Editing a minibinder against a DUF465 domain-containing protein

The starting design is a 79-residue helical minibinder that rests its first and third helices against a DUF465 domain-containing protein from Thermodesulfobacteriales. All structures and outcomes here are computational predictions, untested by experiment.

Target sequence: MDKELIRQYAEKNPEIRELFERHQSLERELENLLRRVYLTSEEEIRKKQIQKEKLALKDRIYALIKREGG

Starting design: SELEEAYREALAEIDEDVENSVDDPEEQRRERIVYRARVEQAYRIIREAVASGSASTEEGVDALLVFLRQVIKAISKQF

Computed backbone of the complex, before any changes:
Amino acid sequence: MDKELIRQYAEKNPEIRELFERHQSLERELENLLRRVYLTSEEEIRKKQIQKEKLALKDRIYALIKREGG
Amino acid sequence: SELEEAYREALAEIDEDVENSVDDPEEQRRERIVYRARVEQAYRIIREAVASGSASTEEGVDALLVFLRQVIKAISKQF
Repeated sequence: MDKELIRQYAEKNPEIRELFERHQSLERELENLLRRVYLTSEEEIRKKQIQKEKLALKDRIYALIKREGG
Repeated sequence: SELEEAYREALAEIDEDVENSVDDPEEQRRERIVYRARVEQAYRIIREAVASGSASTEEGVDALLVFLRQVIKAISKQF
């Protein structure tokens, strides 16, 4: 599913907008972590947490979109 | 070798990052194939540079890790 389509749904649905904004915030944090070649053990844990939370947000966004499109 | 060990560790990292970023098992399988291939291609180039003396083993490992970070960013941006 394309981010631009999700942005269109986010304009109409505040719940989707909140989830998408949180996903984008986590994406920026992950990009900052990955600027370094070597991460500390704590940073590796945070990277995994971010990835898993982004996945959960993605799944929730898709479920809301399917409900609206249906 | 240190370079080969780094390569094997990079493949394991790809598997973990795909698992953390993709929920569907069939999509995980396809994504692993795509991203492992990118790392393997980079590894072949780096390995040749080290074998020819154009780069040290340490420089080769560093180059591989830099490339790995770009791949991880790509995996993690998927929707």

On the binder's first helix, Glu13, Glu16 and Asp17 form salt bridges with target Lys47 and Lys48. The third helix runs along target Leu30, Leu34, Val37 and Tyr38. The binder's terminal Phe79 nestles among target Ile6, Phe20, His23, Ile61, Tyr62 and nearby lysines. Each candidate edits the best binder so far, called the reference.

D17V/V66A ranks lower than the starting design. Binder Asp17 had paired with target Lys47 and hydrogen-bonded to Gln51, while binder Val66 only grazed target Val37. Losing the polar contacts is a plausible cause, but the model cannot place this candidate reliably, so there are no new contacts to compare.

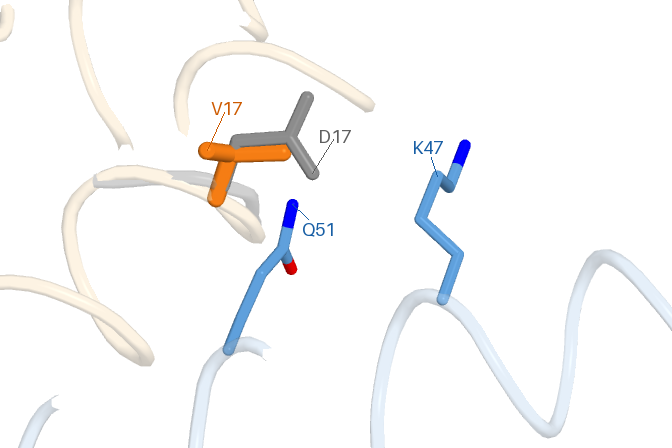
D17V is shown with target Lys47 and Gln51, with the old side chain gray, the new one orange and target residues blue. Throughout, dashed lines are the polar contacts of just the one model drawn; the text counts only contacts that most of the models share.

S21H comes out far ahead in the prediction and becomes the reference. On the first helix, histidine keeps serine's backbone hydrogen bond to target Lys58. Elsewhere, binder Ile72 gains contact with target Lys47, and binder Lys77 gains a backbone hydrogen bond to target Lys3. The larger side chain may adjust how the whole binder sits, since its own contacts do not explain the gain.

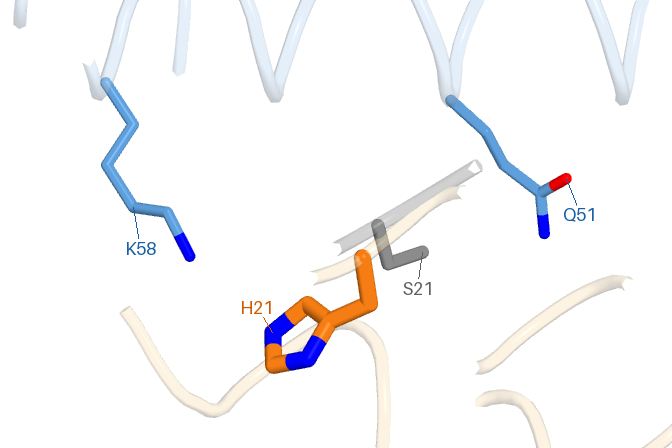
S21H is shown with target Gln51 and Lys58.

D23R/D62R outperforms the reference in silico, and both edits are kept. In the binder's loop, Asp23 sat near the like charge of target Asp59; arginine makes a salt bridge there while still leaning on target Leu55. On the third helix, position 62 trades a hydrogen bond to target Tyr38 for packing against Val37. Turning repulsion into attraction is a likely explanation, though the pair does not isolate it.

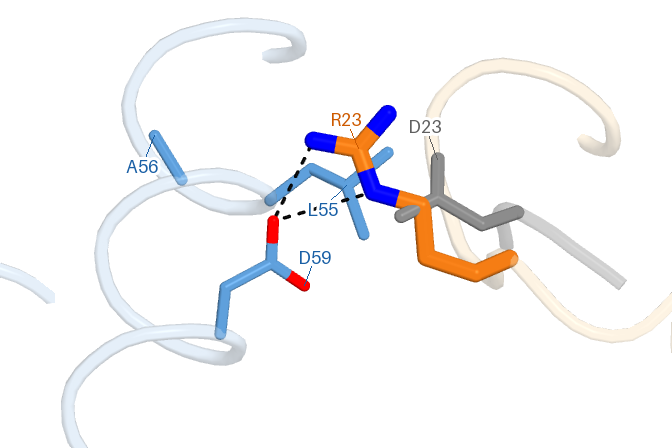
D23R appears beside target Leu55, Ala56 and Asp59.

With K77F, the design is less likely to bind, by the model. This third-helix lysine formed a salt bridge with target Glu31, whereas phenylalanine lies against Glu27, Leu30 and Glu31. A nonpolar ring seems a poor substitute for a positive charge beside two acidic residues.

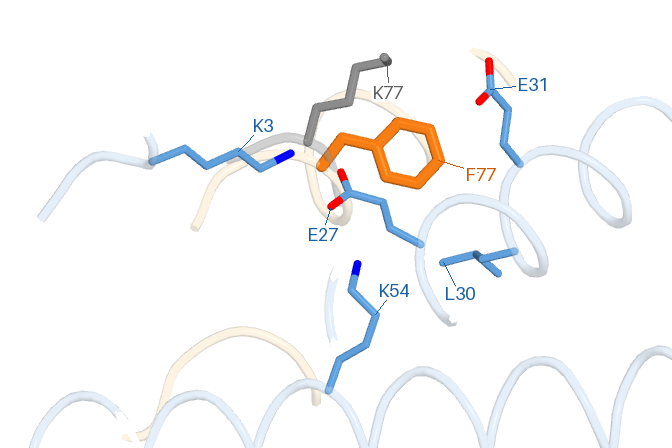
K77F is shown with target Lys3, Glu27, Leu30, Glu31 and Lys54.

R23V/F79W falls far behind in the prediction. Valine touches target Lys58, Asp59 and Tyr62 but cannot replace the salt bridge. Tryptophan contacts the same pocket residues as phenylalanine, while binder Lys77 loses its bond to target Lys3. Lost charge pairing, extra bulk in the pocket, or both could be responsible.

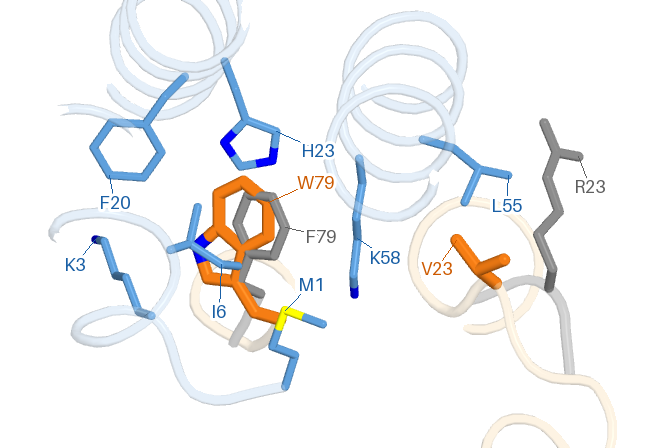
F79W and R23V appear with target residues including Ile6, Phe20, His23 and Leu55.

R23I ranks far lower than the reference. Isoleucine preserves the contact with target Leu55 but presents only hydrocarbon to Asp59. As a single edit, it suggests that this loop position needs more than packing and benefits from the opposite charge.

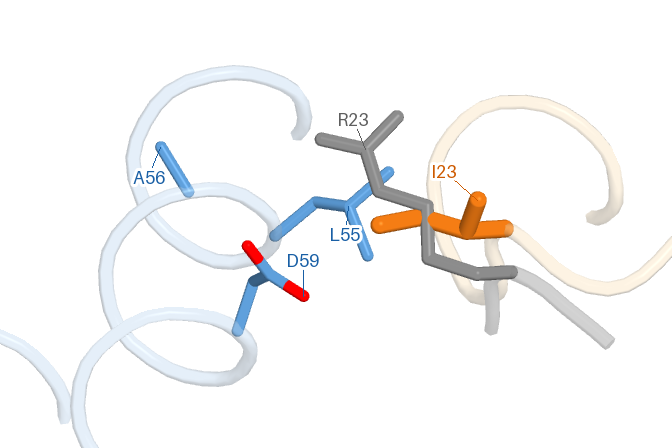
R23I is shown with target Leu55, Ala56 and Asp59.

E16A/L65A comes out about level and is not adopted. Binder position 16 gives up its salt bridge to target Lys48, and the shortened position 65 loses target Val37 but still reaches Tyr38. These contacts appear dispensable, although a new one between binder Asn20 and target Gln51 may compensate.

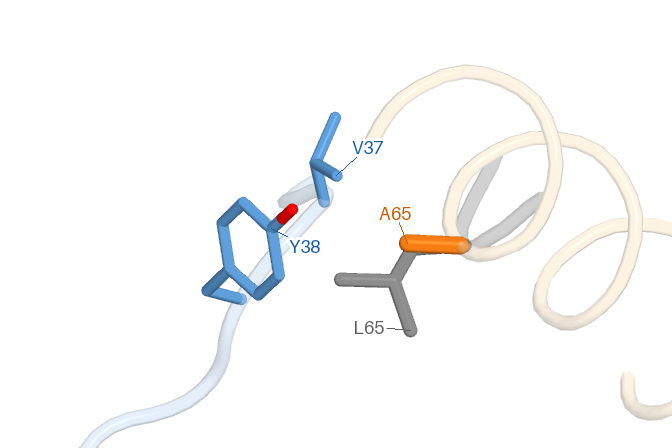
L65A appears beside target Val37 and Tyr38.

V22T leaves the ranking essentially unchanged, so the reference stays. The loop valine only brushes target Leu55 and Lys58, and the similarly sized threonine brushes Leu55. A salt bridge appears between binder Arg69 and target Glu44, without evident benefit.

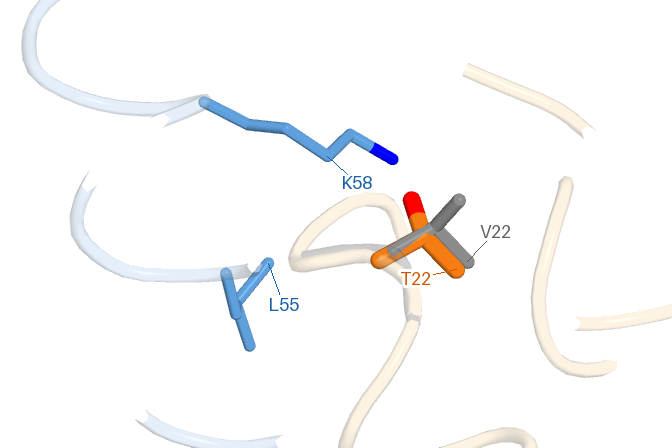
V22T is shown with target Leu55 and Lys58.

R23L underperforms in silico. Like isoleucine, leucine rests against target Leu55 and Asp59 without a salt bridge, again pointing to the value of arginine's charge. The contacts do not explain why leucine costs less than isoleucine.

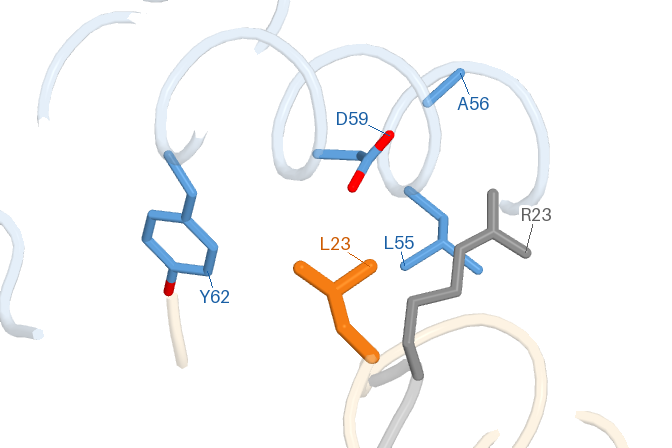
R23L appears with target Leu55, Ala56, Asp59 and Tyr62.

R69F/Q78F is predicted to destabilize the complex greatly. Binder Arg69, on the third helix, hydrogen-bonded to the backbone of target Arg36 and Val37; phenylalanine covers that loop but cannot make those bonds. Binder position 78, previously almost out of contact, now presses on the pocket residues that Phe79 uses in the reference. Either lost hydrogen bonds or competition between the neighboring rings could account for the drop.

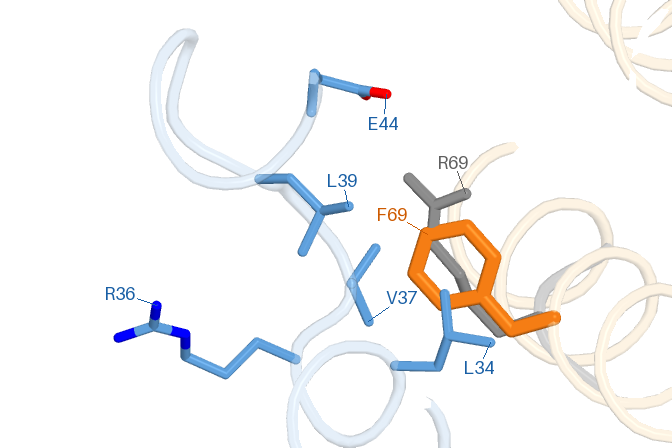
R69F is shown with target Leu34, Arg36, Val37, Leu39 and Glu44.

R62K ranks alongside the reference and is set aside. Lysine retains the positive charge but only skims target Val37 and Tyr38, where arginine packed against Val37. That packing apparently contributes little.

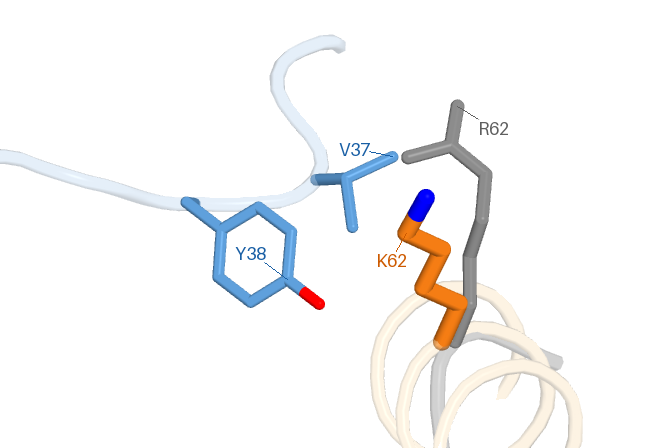
R62K appears beside target Val37 and Tyr38.

R62I makes no clear difference in the prediction, and arginine stays. Isoleucine scarcely reaches target Tyr38, and binder Val66 loses contact with target Val37. Tolerance of both charged and nonpolar residues here suggests that the earlier D23R/D62R gain owes more to position 23, though removing Asp62 may also have helped.

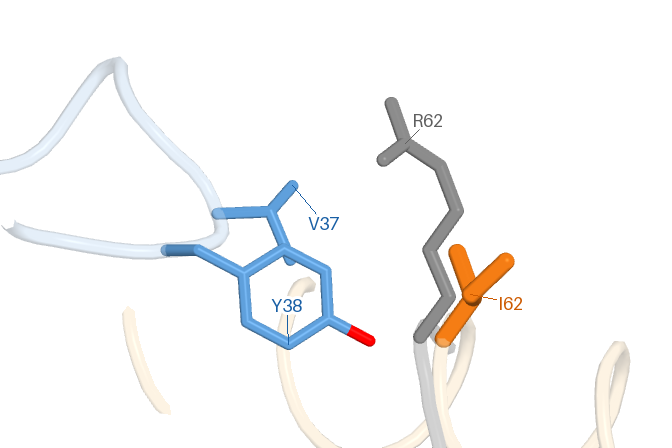
R62I is shown with target Val37 and Tyr38.

R69N is more likely to bind, by the model, and becomes the reference. Where arginine bonded to the backbone of target Arg36 and Val37, asparagine bonds to that of Leu34 and Arg36 and also packs against Leu34. Binder Ser76 gains a hydrogen bond to target Lys54, while binder Ile72 loses target Lys47. A short, neutral amide may satisfy this stretch of backbone with less flexibility to give up than arginine.

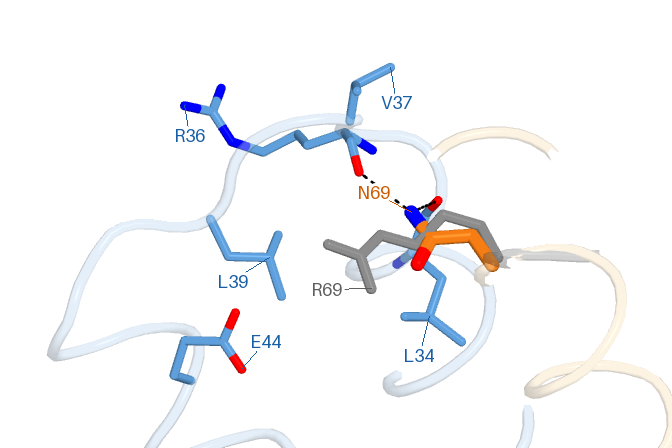
R69N appears with target Leu34, Arg36, Val37, Leu39 and Glu44.

K77F, now made on the Asn69 reference, comes out behind in the prediction. Once more the salt bridge to target Glu31 gives way to packing against Glu27, Leu30 and Glu31, and binder Ser76 loses its new bond to target Lys54. The same result in two backgrounds strengthens the case for a positive charge here.

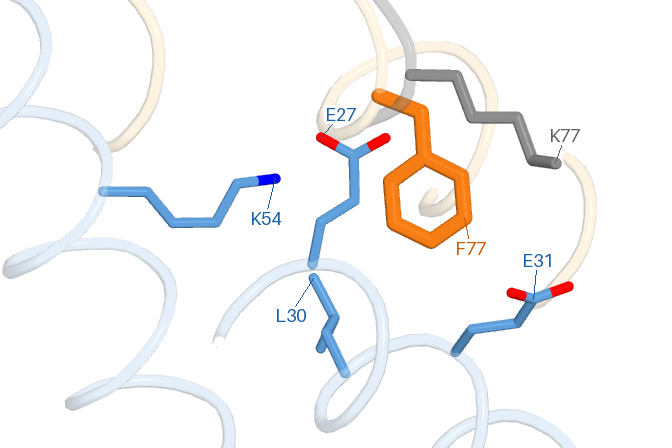
K77F is shown with target Glu27, Leu30, Glu31 and Lys54.

F79Y underperforms by a wide margin in silico. Phenylalanine filled the target pocket and made a backbone hydrogen bond to Lys58, whereas tyrosine has only glancing contact with target Met1, His23 and Lys58. The added hydroxyl is probably hard to accommodate in this largely nonpolar space. New contacts from binder Asn20 and His21 to target Gln51 do not make up the loss.

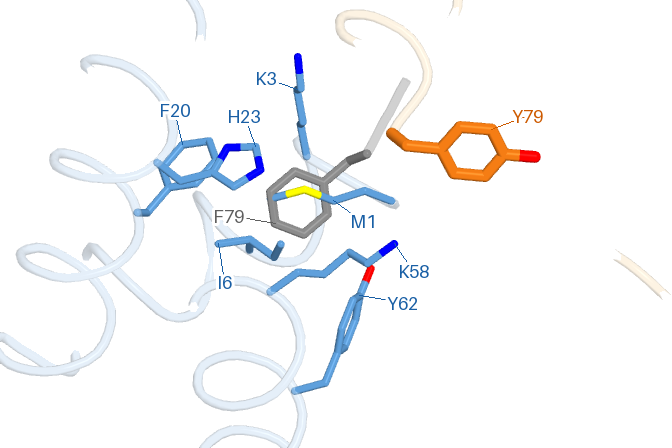
F79Y appears with target residues including Met1, Ile6, Phe20, His23 and Lys58.

N20L/V22T ranks about the same as the reference and is not carried forward. On the first helix, leucine keeps asparagine's contact with target Lys52 and adds Gln51, while binder Thr22 stays peripheral. Extra nonpolar contact with these polar residues seems to offer little.

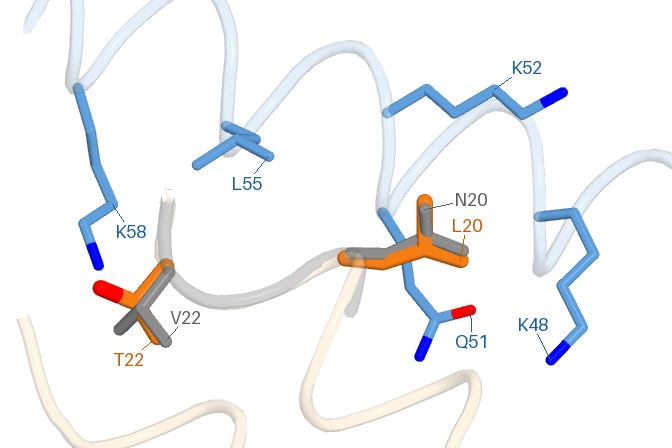
N20L and V22T are shown with target Lys48, Gln51, Lys52, Leu55 and Lys58.

V66A performs on a par with the reference in silico, so valine stays. Alanine largely withdraws from target Val37, as does binder Leu65, while binder Arg62 picks up target Tyr38. This tolerance points toward D17V as the costly edit in the first candidate, although the background has since changed.

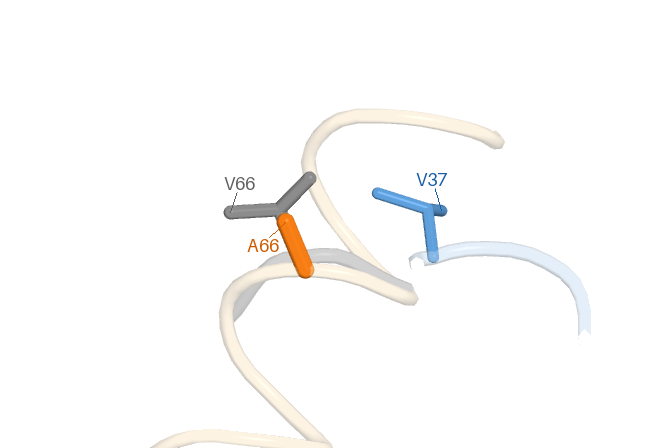
V66A appears beside target Val37.

The best design carries S21H/D23R/D62R/R69N. It ranks far higher than the start, and its interface is predicted with confidence.

Final design: SELEEAYREALAEIDEDVENHVRDPEEQRRERIVYRARVEQAYRIIREAVASGSASTEEGVRALLVFLNQVIKAISKQF

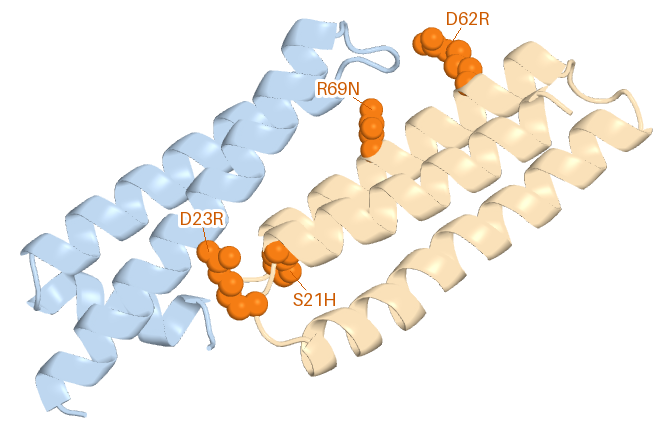
The final complex has the target in pale blue, the binder in pale orange and side chains that differ from the start as orange spheres.

The predictions favor a binder with phenylalanine at position 79, seated in the pocket around target Ile6, Phe20 and Ile61, and histidine at 21, for reasons the contacts leave open. They favor positive side chains facing the target's acids, with binder Arg23 opposite Asp59 and binder Lys77 opposite Glu31, and a compact hydrogen-bonding asparagine at 69 against the target backbone. Binder Asp17 is probably worth keeping near target Lys48 and Gln51, while binder positions 16, 20, 22, 62, 65 and 66 tolerate the substitutions tried. The predictions argue against nonpolar replacements at 23 and 77 and tyrosine at 79, and, less certainly because they came in paired edits, against tryptophan at 79 and phenylalanine at 69 or 78.